An arginine projects from the helix of a dodecin domain-containing protein, offering a positive charge and a long stem to pack against, close to an exposed strand edge. This protein is the target of a 73-residue minibinder. All structures and binding outcomes here are computed, not measured.

Target sequence: MSTHQIFKSIDLVGVSTEGFEDAVRKAVARAARTMRHLRWFEVLEQRGYLGDDAATVREYQVRVRLWFALEDAQDVSA

Starting binder: SLREVLELLREIVRVAKERGVPVDVWVERDGIYLIVPDEDGGRDVLFIPRDADEEEAEAVKAFLRDILRELRS

Backbone model:
């Protein structure tokens, strides 16, 4: 067995008017458009912007670290 | 490489200005946040670590190339 799984990460900020869970889904969806072999994620930070009256949550933000497996030479079909 | 990342970032800012797209770049101690509007009225935010290794930089470049392509379309 010459292949070993190596994992690396990229951070995105998900943004949603609906909630933190939806913000995570948006970050994952965006990553999936670019990245292959996404495996898991971590939530690093959660933030929110308040509306003009400060009683309204205008926007939910989540910094997400998305982990992916690296492709090696055996995993890349030429 | 980080050099290629920065070159792509510079080009994104240039093209965004030409097209009137409100792109923001926030430089922090640990890296750079790139904030780009999306088609749904929201925004995509990419974090570019200062200390990215070669594989992380390749992932960042893939995102930057997608963003640049969308700005040019």
């Amino acid at each position: 067995m010459s292949t070993h799984q190596i994992f690396k990460s990229i951070d995105l900020v998900g943004v949603s008017t609906e909630g933190f869970e939806d913000a995570v889904r948006k970050a994952v969806a965006r990553a999936a458009r670019t990245m292959r072999h996404l495996r898991w994620f971590e939530v690093l930070e959660q933030r929110g912007y308040l509306g003009d009256d400060a009683a309204t949550v205008r926007e939910y933000q989540v910094r997400v670290r998305l982990w992916f497996a690296l492709e090696d030479a055996q995993d890349v079909s030429a | 490489s980080l050099r290629e990342v920065l070159e792509l970032l510079r080009e994104i800012v240039r093209v965004a200005k030409e097209r009137g797209v409100p792109v923001d770049v926030w430089v922090e101690r640990d890296g750079i946040y790139l904030i780009v509007p999306d088609e749904d009225g929201g925004r995509d935010v990419l974090f570019i670590p200062r200390d990215a290794d070669e594989e992380e930089a390749e992932a960042v470049k893939a995102f930057l190339r997608d963003i640049l392509r969308e700005l040019r379309s």

That arginine is target Arg30, salt-bridged at the start to binder Asp44. The binder's second strand pairs with the backbone of target Asp11 and Val13, while its second helix lies across the target's strand and helix. Each trial edits the incumbent, the best binder so far.

## Trial 1: Both strands

With Y33R, V45M and F47L, is predicted binding tightened or loosened? Loosened, by the look of it. In the incumbent, Val45 and Phe47 make the backbone pairing, while Tyr33 rests on target Val13 and hydrogen-bonds to target Arg63. An arginine there might repel Arg63, but the variant has no reliable placement, and no edit can be singled out.

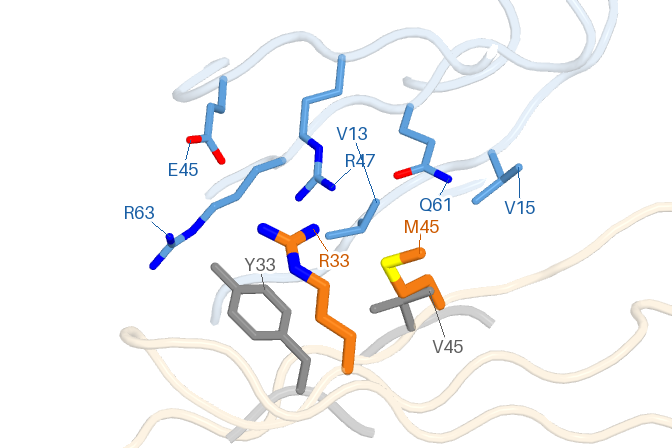
V45M and Y33R near target Val13, Val15 and Arg63, with old side chains gray, new ones orange and target residues blue. Only one of the repeated predictions is pictured each time, with dashes for its possible hydrogen bonds; the text goes by what most predictions agree on, which may be fewer bonds.

## Trial 2: Two acids and a ring

Are D44E, F47L and D53S bad news for binding? Yes, the prediction says they are. Serine cannot keep binder Asp53's salt bridge to target Lys8, glutamate lengthens the acid facing target Arg30, and leucine replaces the ring against target Asp11 and Arg63. Any of these could matter, since the new contacts are uncertain.

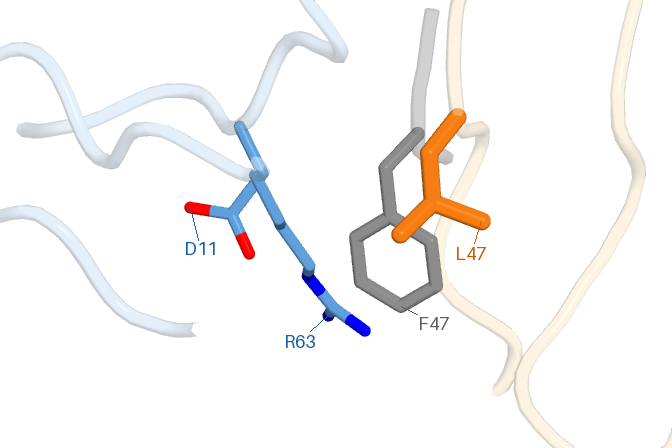
F47L beside target Asp11 and Arg63.

## Trial 3: One methyl group

Is complex formation favoured or disfavoured by A62G? Disfavoured, as modelled. Binder Ala62 only grazes target Thr34, yet the variant cannot be placed with confidence. Glycine's flexibility may unsettle the binder's second helix, a likelier cost than losing so small a contact.

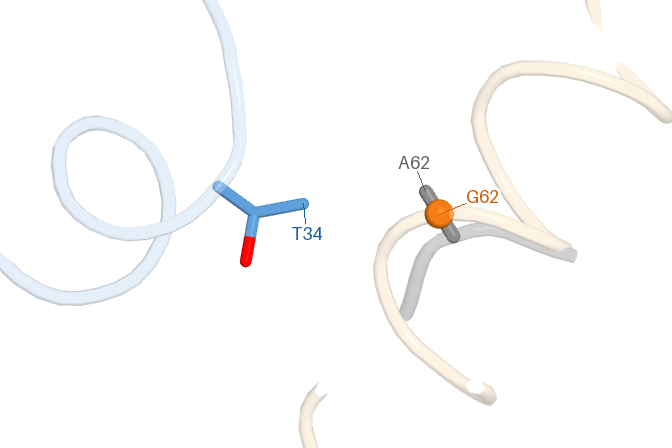
A62G beside target Thr34.

## Trial 4: Lysines and aromatics

Following Y33K, R43K, F63Y and I67F, how does the binder compare with the incumbent? It is predicted to bind worse. Binder Phe63 sits among target Ile10, Leu12, Arg30, Ala31, Thr34 and Met35, a largely nonpolar pocket that may resist a hydroxyl. The binder also changes its Tyr33 ring, its Arg43 link to target Glu59 and its lightly engaged Ile67. With no dependable pose, the cause stays open.

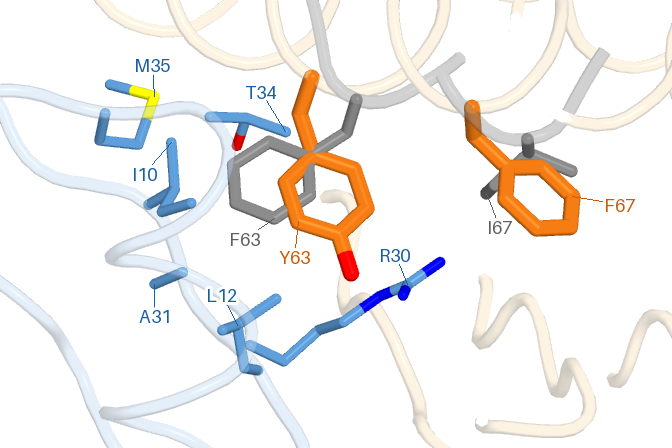
F63Y and I67F near target Ile10, Leu12, Arg30 and Met35.

## Trial 5: Ring to branch

What, in brief, is the consequence of F63I? Reduced predicted binding. This time the binder's pocket residue changes alone, and no clear bound arrangement emerges. Isoleucine is also hydrophobic, so the pocket probably needs phenylalanine's reach and flat shape as well.

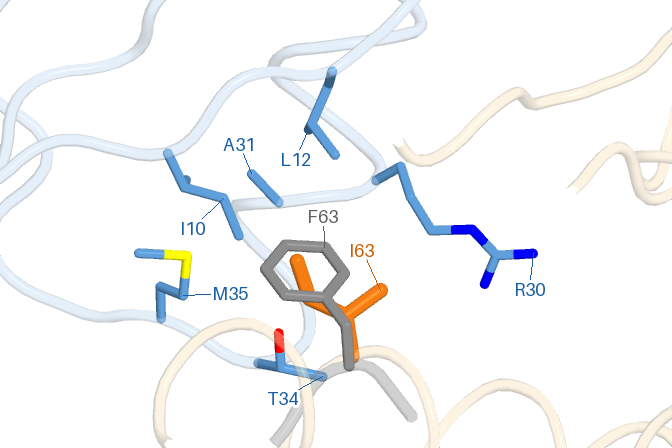
F63I among target Ile10, Leu12, Arg30 and Thr34.

## Trial 6: Three close relatives

What is the predicted effect of Y33F, E56Q and V60I? Positive, and strongly so. Binder Phe33 packs against target Val13 and Arg63, giving up tyrosine's hydrogen bond. Binder Gln56 hydrogen-bonds to the backbone of target Ser9, which glutamate only brushes; an amide can donate such a bond, whereas a carboxylate cannot. Binder Ile60, like the valine, hardly reaches target Ile10.

Elsewhere, binder Asp66 gains salt bridges to target Arg30 and Arg33, while binder Asp30 loses its bridge to target Arg63 and some packing on target Ile10 disappears. The credit belongs to the set, and all three edits are carried forward.

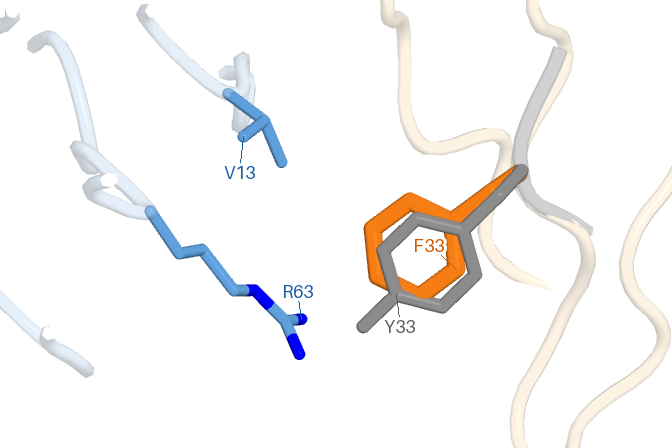
Y33F beside target Val13 and Arg63.

## Trial 7: Scattered positions

With A16G, W26P, F47Y and A52L, is binding tightened or loosened? Tightened, according to the prediction, and all four are kept. Only binder Tyr47 steadily touches the target, retaining its backbone bond and packing with Asp11 and adding contact with Arg63. Binder Glu28 also gains a salt bridge to that arginine. The tyrosine is a plausible contributor, but the other edits could act through the binder's fold.

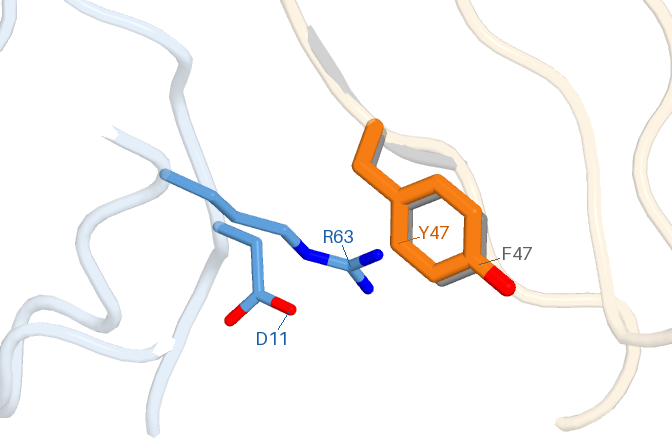
F47Y beside target Asp11 and Arg63.

## Trial 8: Arginine to alanine

Is R43A bad news for the binder? Yes, computed binding weakens. Binder Arg43 lies against target Val15 and forms a salt bridge with target Glu59, whereas alanine holds neither. The arginine seems to do two jobs, packing with its stem and pairing with its tip.

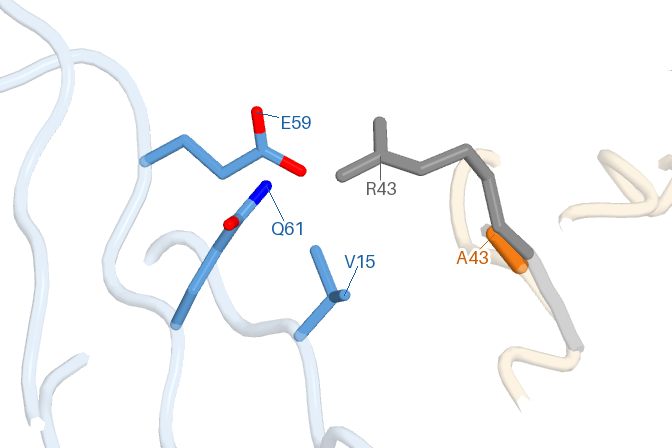
R43A near target Val15, Glu59 and Gln61.

## Trial 9: Moving a branch

Is complex formation favoured or disfavoured by L46I? Favoured, in the prediction, so Ile46 joins the incumbent. Both side chains pack against target Leu12, and the contacts do not explain the gain. Isoleucine branches next to the backbone and generally suits strands, so it may steady the binder's pairing edge.

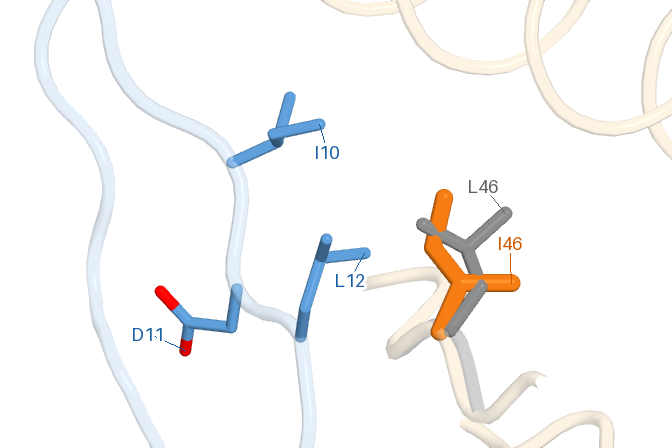
L46I beside target Ile10, Asp11 and Leu12.

## Trial 10: Three nonpolar positions

Following V45A, A59S and F63L, how does the binder compare with the incumbent? It is expected to bind far worse. Binder Leu63 still touches target Arg30 but misses target Leu12, and binder Asp66 loses its bridge to Arg30. Binder Ala45 keeps its contacts with target Val13, while binder Ser59 meets target Met35 as well as Phe68. New polar contacts elsewhere do not compensate. An underfilled pocket would fit Trial 5, though the other edits may contribute.

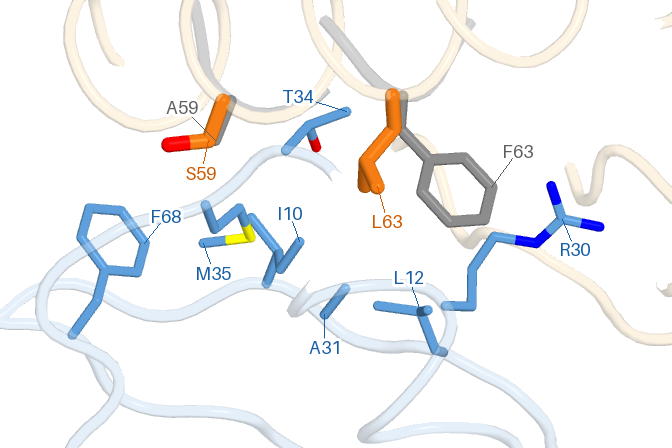
F63L and A59S near target Leu12, Arg30, Met35 and Phe68.

## Trial 11: Earlier residues revisited

What, in short, follows from F33Y, Y47F and Q56E? Reduced binding, as computed. Binder Glu56 rests against target Lys8 and drops the bond to the target's Ser9 backbone. Binder Tyr33 again hydrogen-bonds to target Arg63, and binder Phe47 packs on that arginine while staying paired with target Asp11. This supports the incumbent's three residues as a group without ranking them.

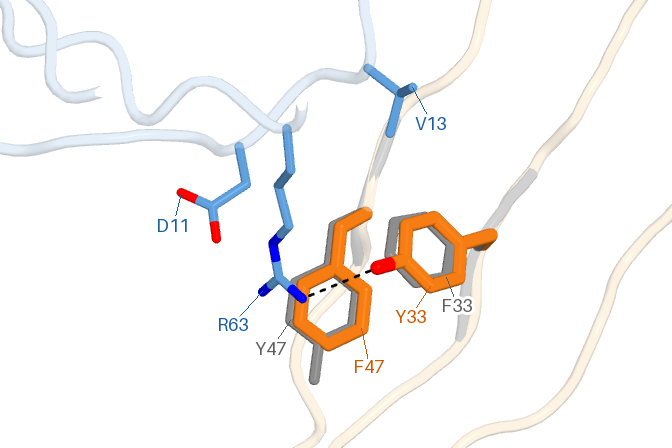
Y47F and F33Y near target Asp11, Val13 and Arg63.

## Trial 12: Strand and helix together

What is the modelled effect of R43V, I46Q, A62R and F63A? Negative, by a wide margin. The binder gives up its charge facing target Glu59, and both its side chains on target Leu12 change, one becoming polar and the other tiny. It also gains bulk near target Thr34. Lost packing is a reasonable suspect, but there is no trustworthy pose to confirm it.

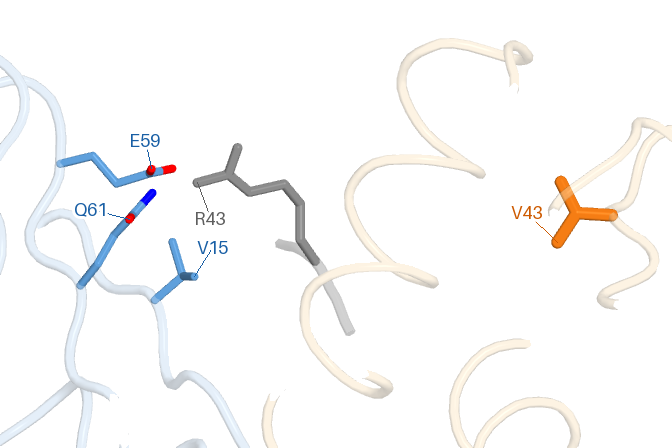
R43V, laid onto the earlier design's pose, near target Val15, Glu59 and Gln61.

## Trial 13: Branches and an arginine

With F33I, R43V and A62R, is predicted binding tightened or loosened? Loosened, it appears. Binder Ile33 loses the ring's hold on target Val13 and Arg63. Binder Val43 keeps contact with target Val15 but cannot bridge to Glu59, and binder Arg62 merely skims target Thr34. Packing alone may be insufficient at binder position 43, although the missing ring confounds that reading.

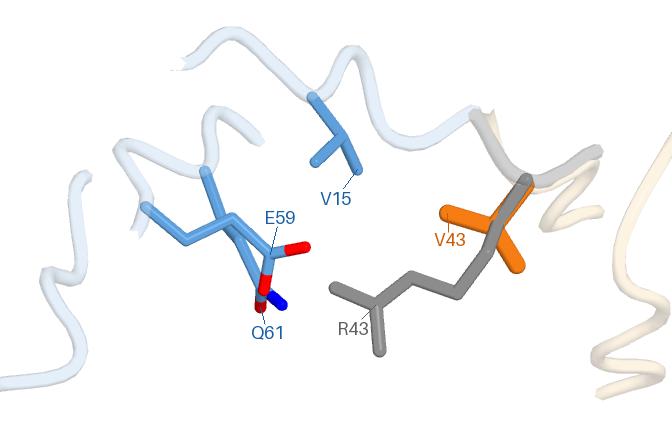
R43V near target Val15, Glu59 and Gln61.

## Trial 14: Charge and bulk

Are D44Q, A59F, A62I and D66Y bad news for binding? Yes, very bad news in the prediction. The binder loses both acids that pair with target Arg30, and larger side chains replace its alanines near target Phe68 and Thr34. Lost charge pairing and crowding are both plausible, but the variant's position on the target is unresolved.

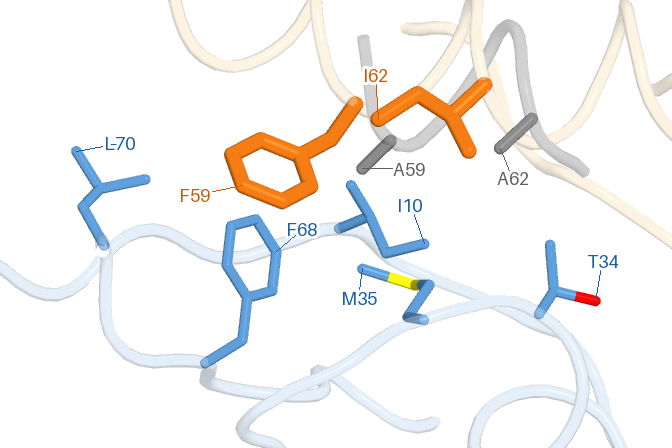
A59F and A62I near target Thr34, Met35 and Phe68.

## Trial 15: More nonpolar surface

Is complex formation favoured or disfavoured by F33W, Q56A and D66F? Strongly disfavoured, as computed. Binder Trp33 keeps the old ring's partners, but binder Ala56 cannot bond to target Ser9 as glutamine does. Binder Phe66 lies against target Arg30, Arg33 and Thr34 without aspartate's salt bridges, and binder Glu70 also loses its bridge to Arg33. Added packing seems a poor substitute for these polar links.

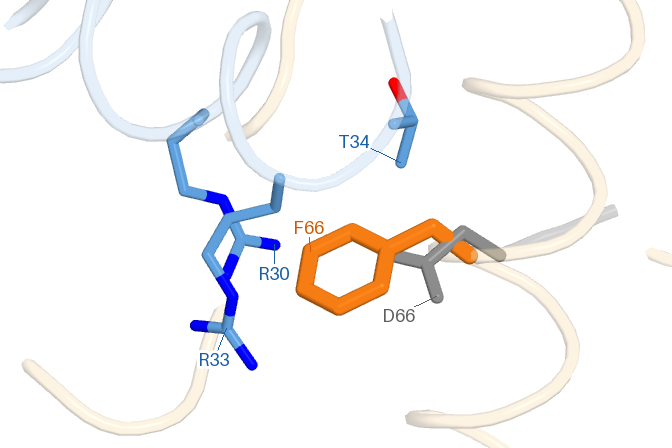
D66F beside target Arg30, Arg33 and Thr34.

## Trial 16: Arginine to glycine

Following R43G, how does the binder compare with the incumbent? Its predicted binding is worse. Contact with target Val15 and Glu59 disappears, just as in Trial 8. Glycine may also loosen the binder's strand, but the missing arginine side chain is the simpler explanation for both results.

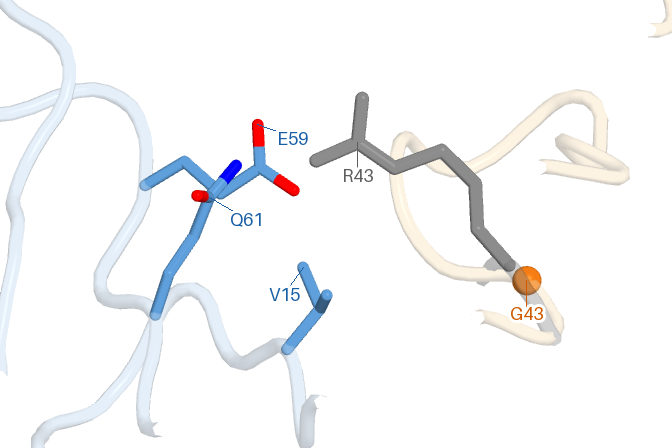
R43G near target Val15, Glu59 and Gln61.

## Trial 17: A charge reversal

What, in sum, does R29E do? It leaves predicted binding about the same, and the incumbent stays. Neither residue in this binder loop makes a lasting target contact, which probably explains why even the opposite charge is tolerated.

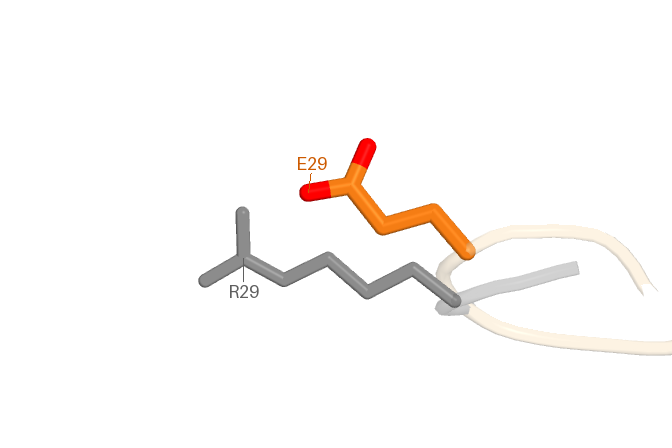
R29E, with no target residue close enough to be drawn.

## Trial 18: Alanine, glutamate and methionine

What is the expected effect of Y47A, Q56E and A59M? Negative, and heavily so. Binder Ala47 stays paired with target Asp11 but offers much less surface than a ring. Binder Glu56 again exchanges the bond to target Ser9 for contact with Lys8, while binder Met59 reaches target Met35 as well as Phe68. That added contact does not rescue the set, and the individual costs cannot be separated.

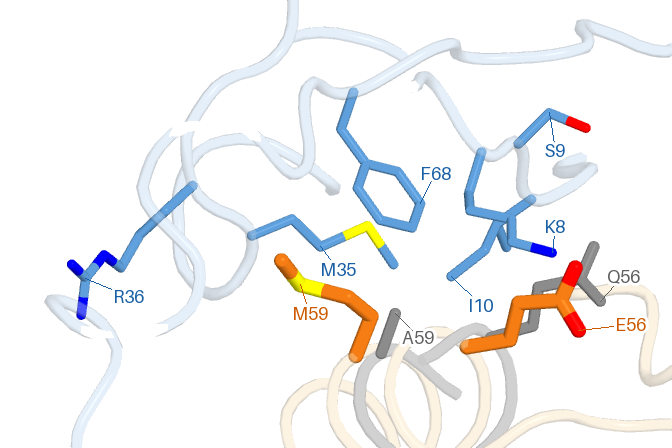
A59M and Q56E near target Lys8, Ser9, Met35 and Phe68.

## What the target wants

The best design overall comes from Trial 9 and is predicted to bind far better than the start. It carries A16G, W26P, Y33F, L46I, F47Y, A52L, E56Q and V60I.

Final binder: SLREVLELLREIVRVGKERGVPVDVPVERDGIFLIVPDEDGGRDVIYIPRDLDEEQAEAIKAFLRDILRELRS

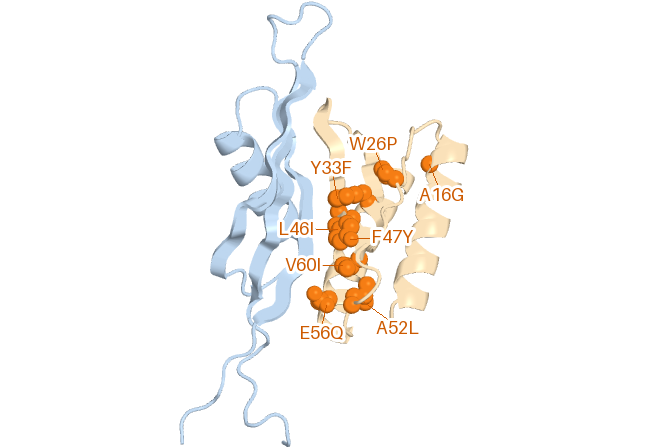
The final complex, with the target pale blue, the binder pale orange and side chains that differ from the start as orange spheres.

The predictions favour a binder strand that pairs with target Val13 and Asp11 through positions 45 and 47. Single edits give the clearest advice on the binder's side chains: a long, positive Arg43 for target Val15 and Glu59, isoleucine over leucine at 46 against target Leu12, an aromatic Phe63 between target Leu12 and Arg30, and alanine over glycine at helical position 62.

Grouped edits support the rest less directly. On the binder, they favour Phe33 against target Val13 and Arg63, Tyr47 over target Asp11, Gln56 for the target's Ser9 backbone, and a small Ala59 against target Phe68. They also favour keeping the binder's acids opposite the target's positive charges: Asp44 and Asp66 at Arg30, Asp66 and Glu70 at Arg33, and Asp53 at Lys8.

The changes to avoid, by these predictions, are shortening binder Arg43, removing the interface rings, putting glycine at binder position 62, and trading the acids that face the target's helix for neutral bulk.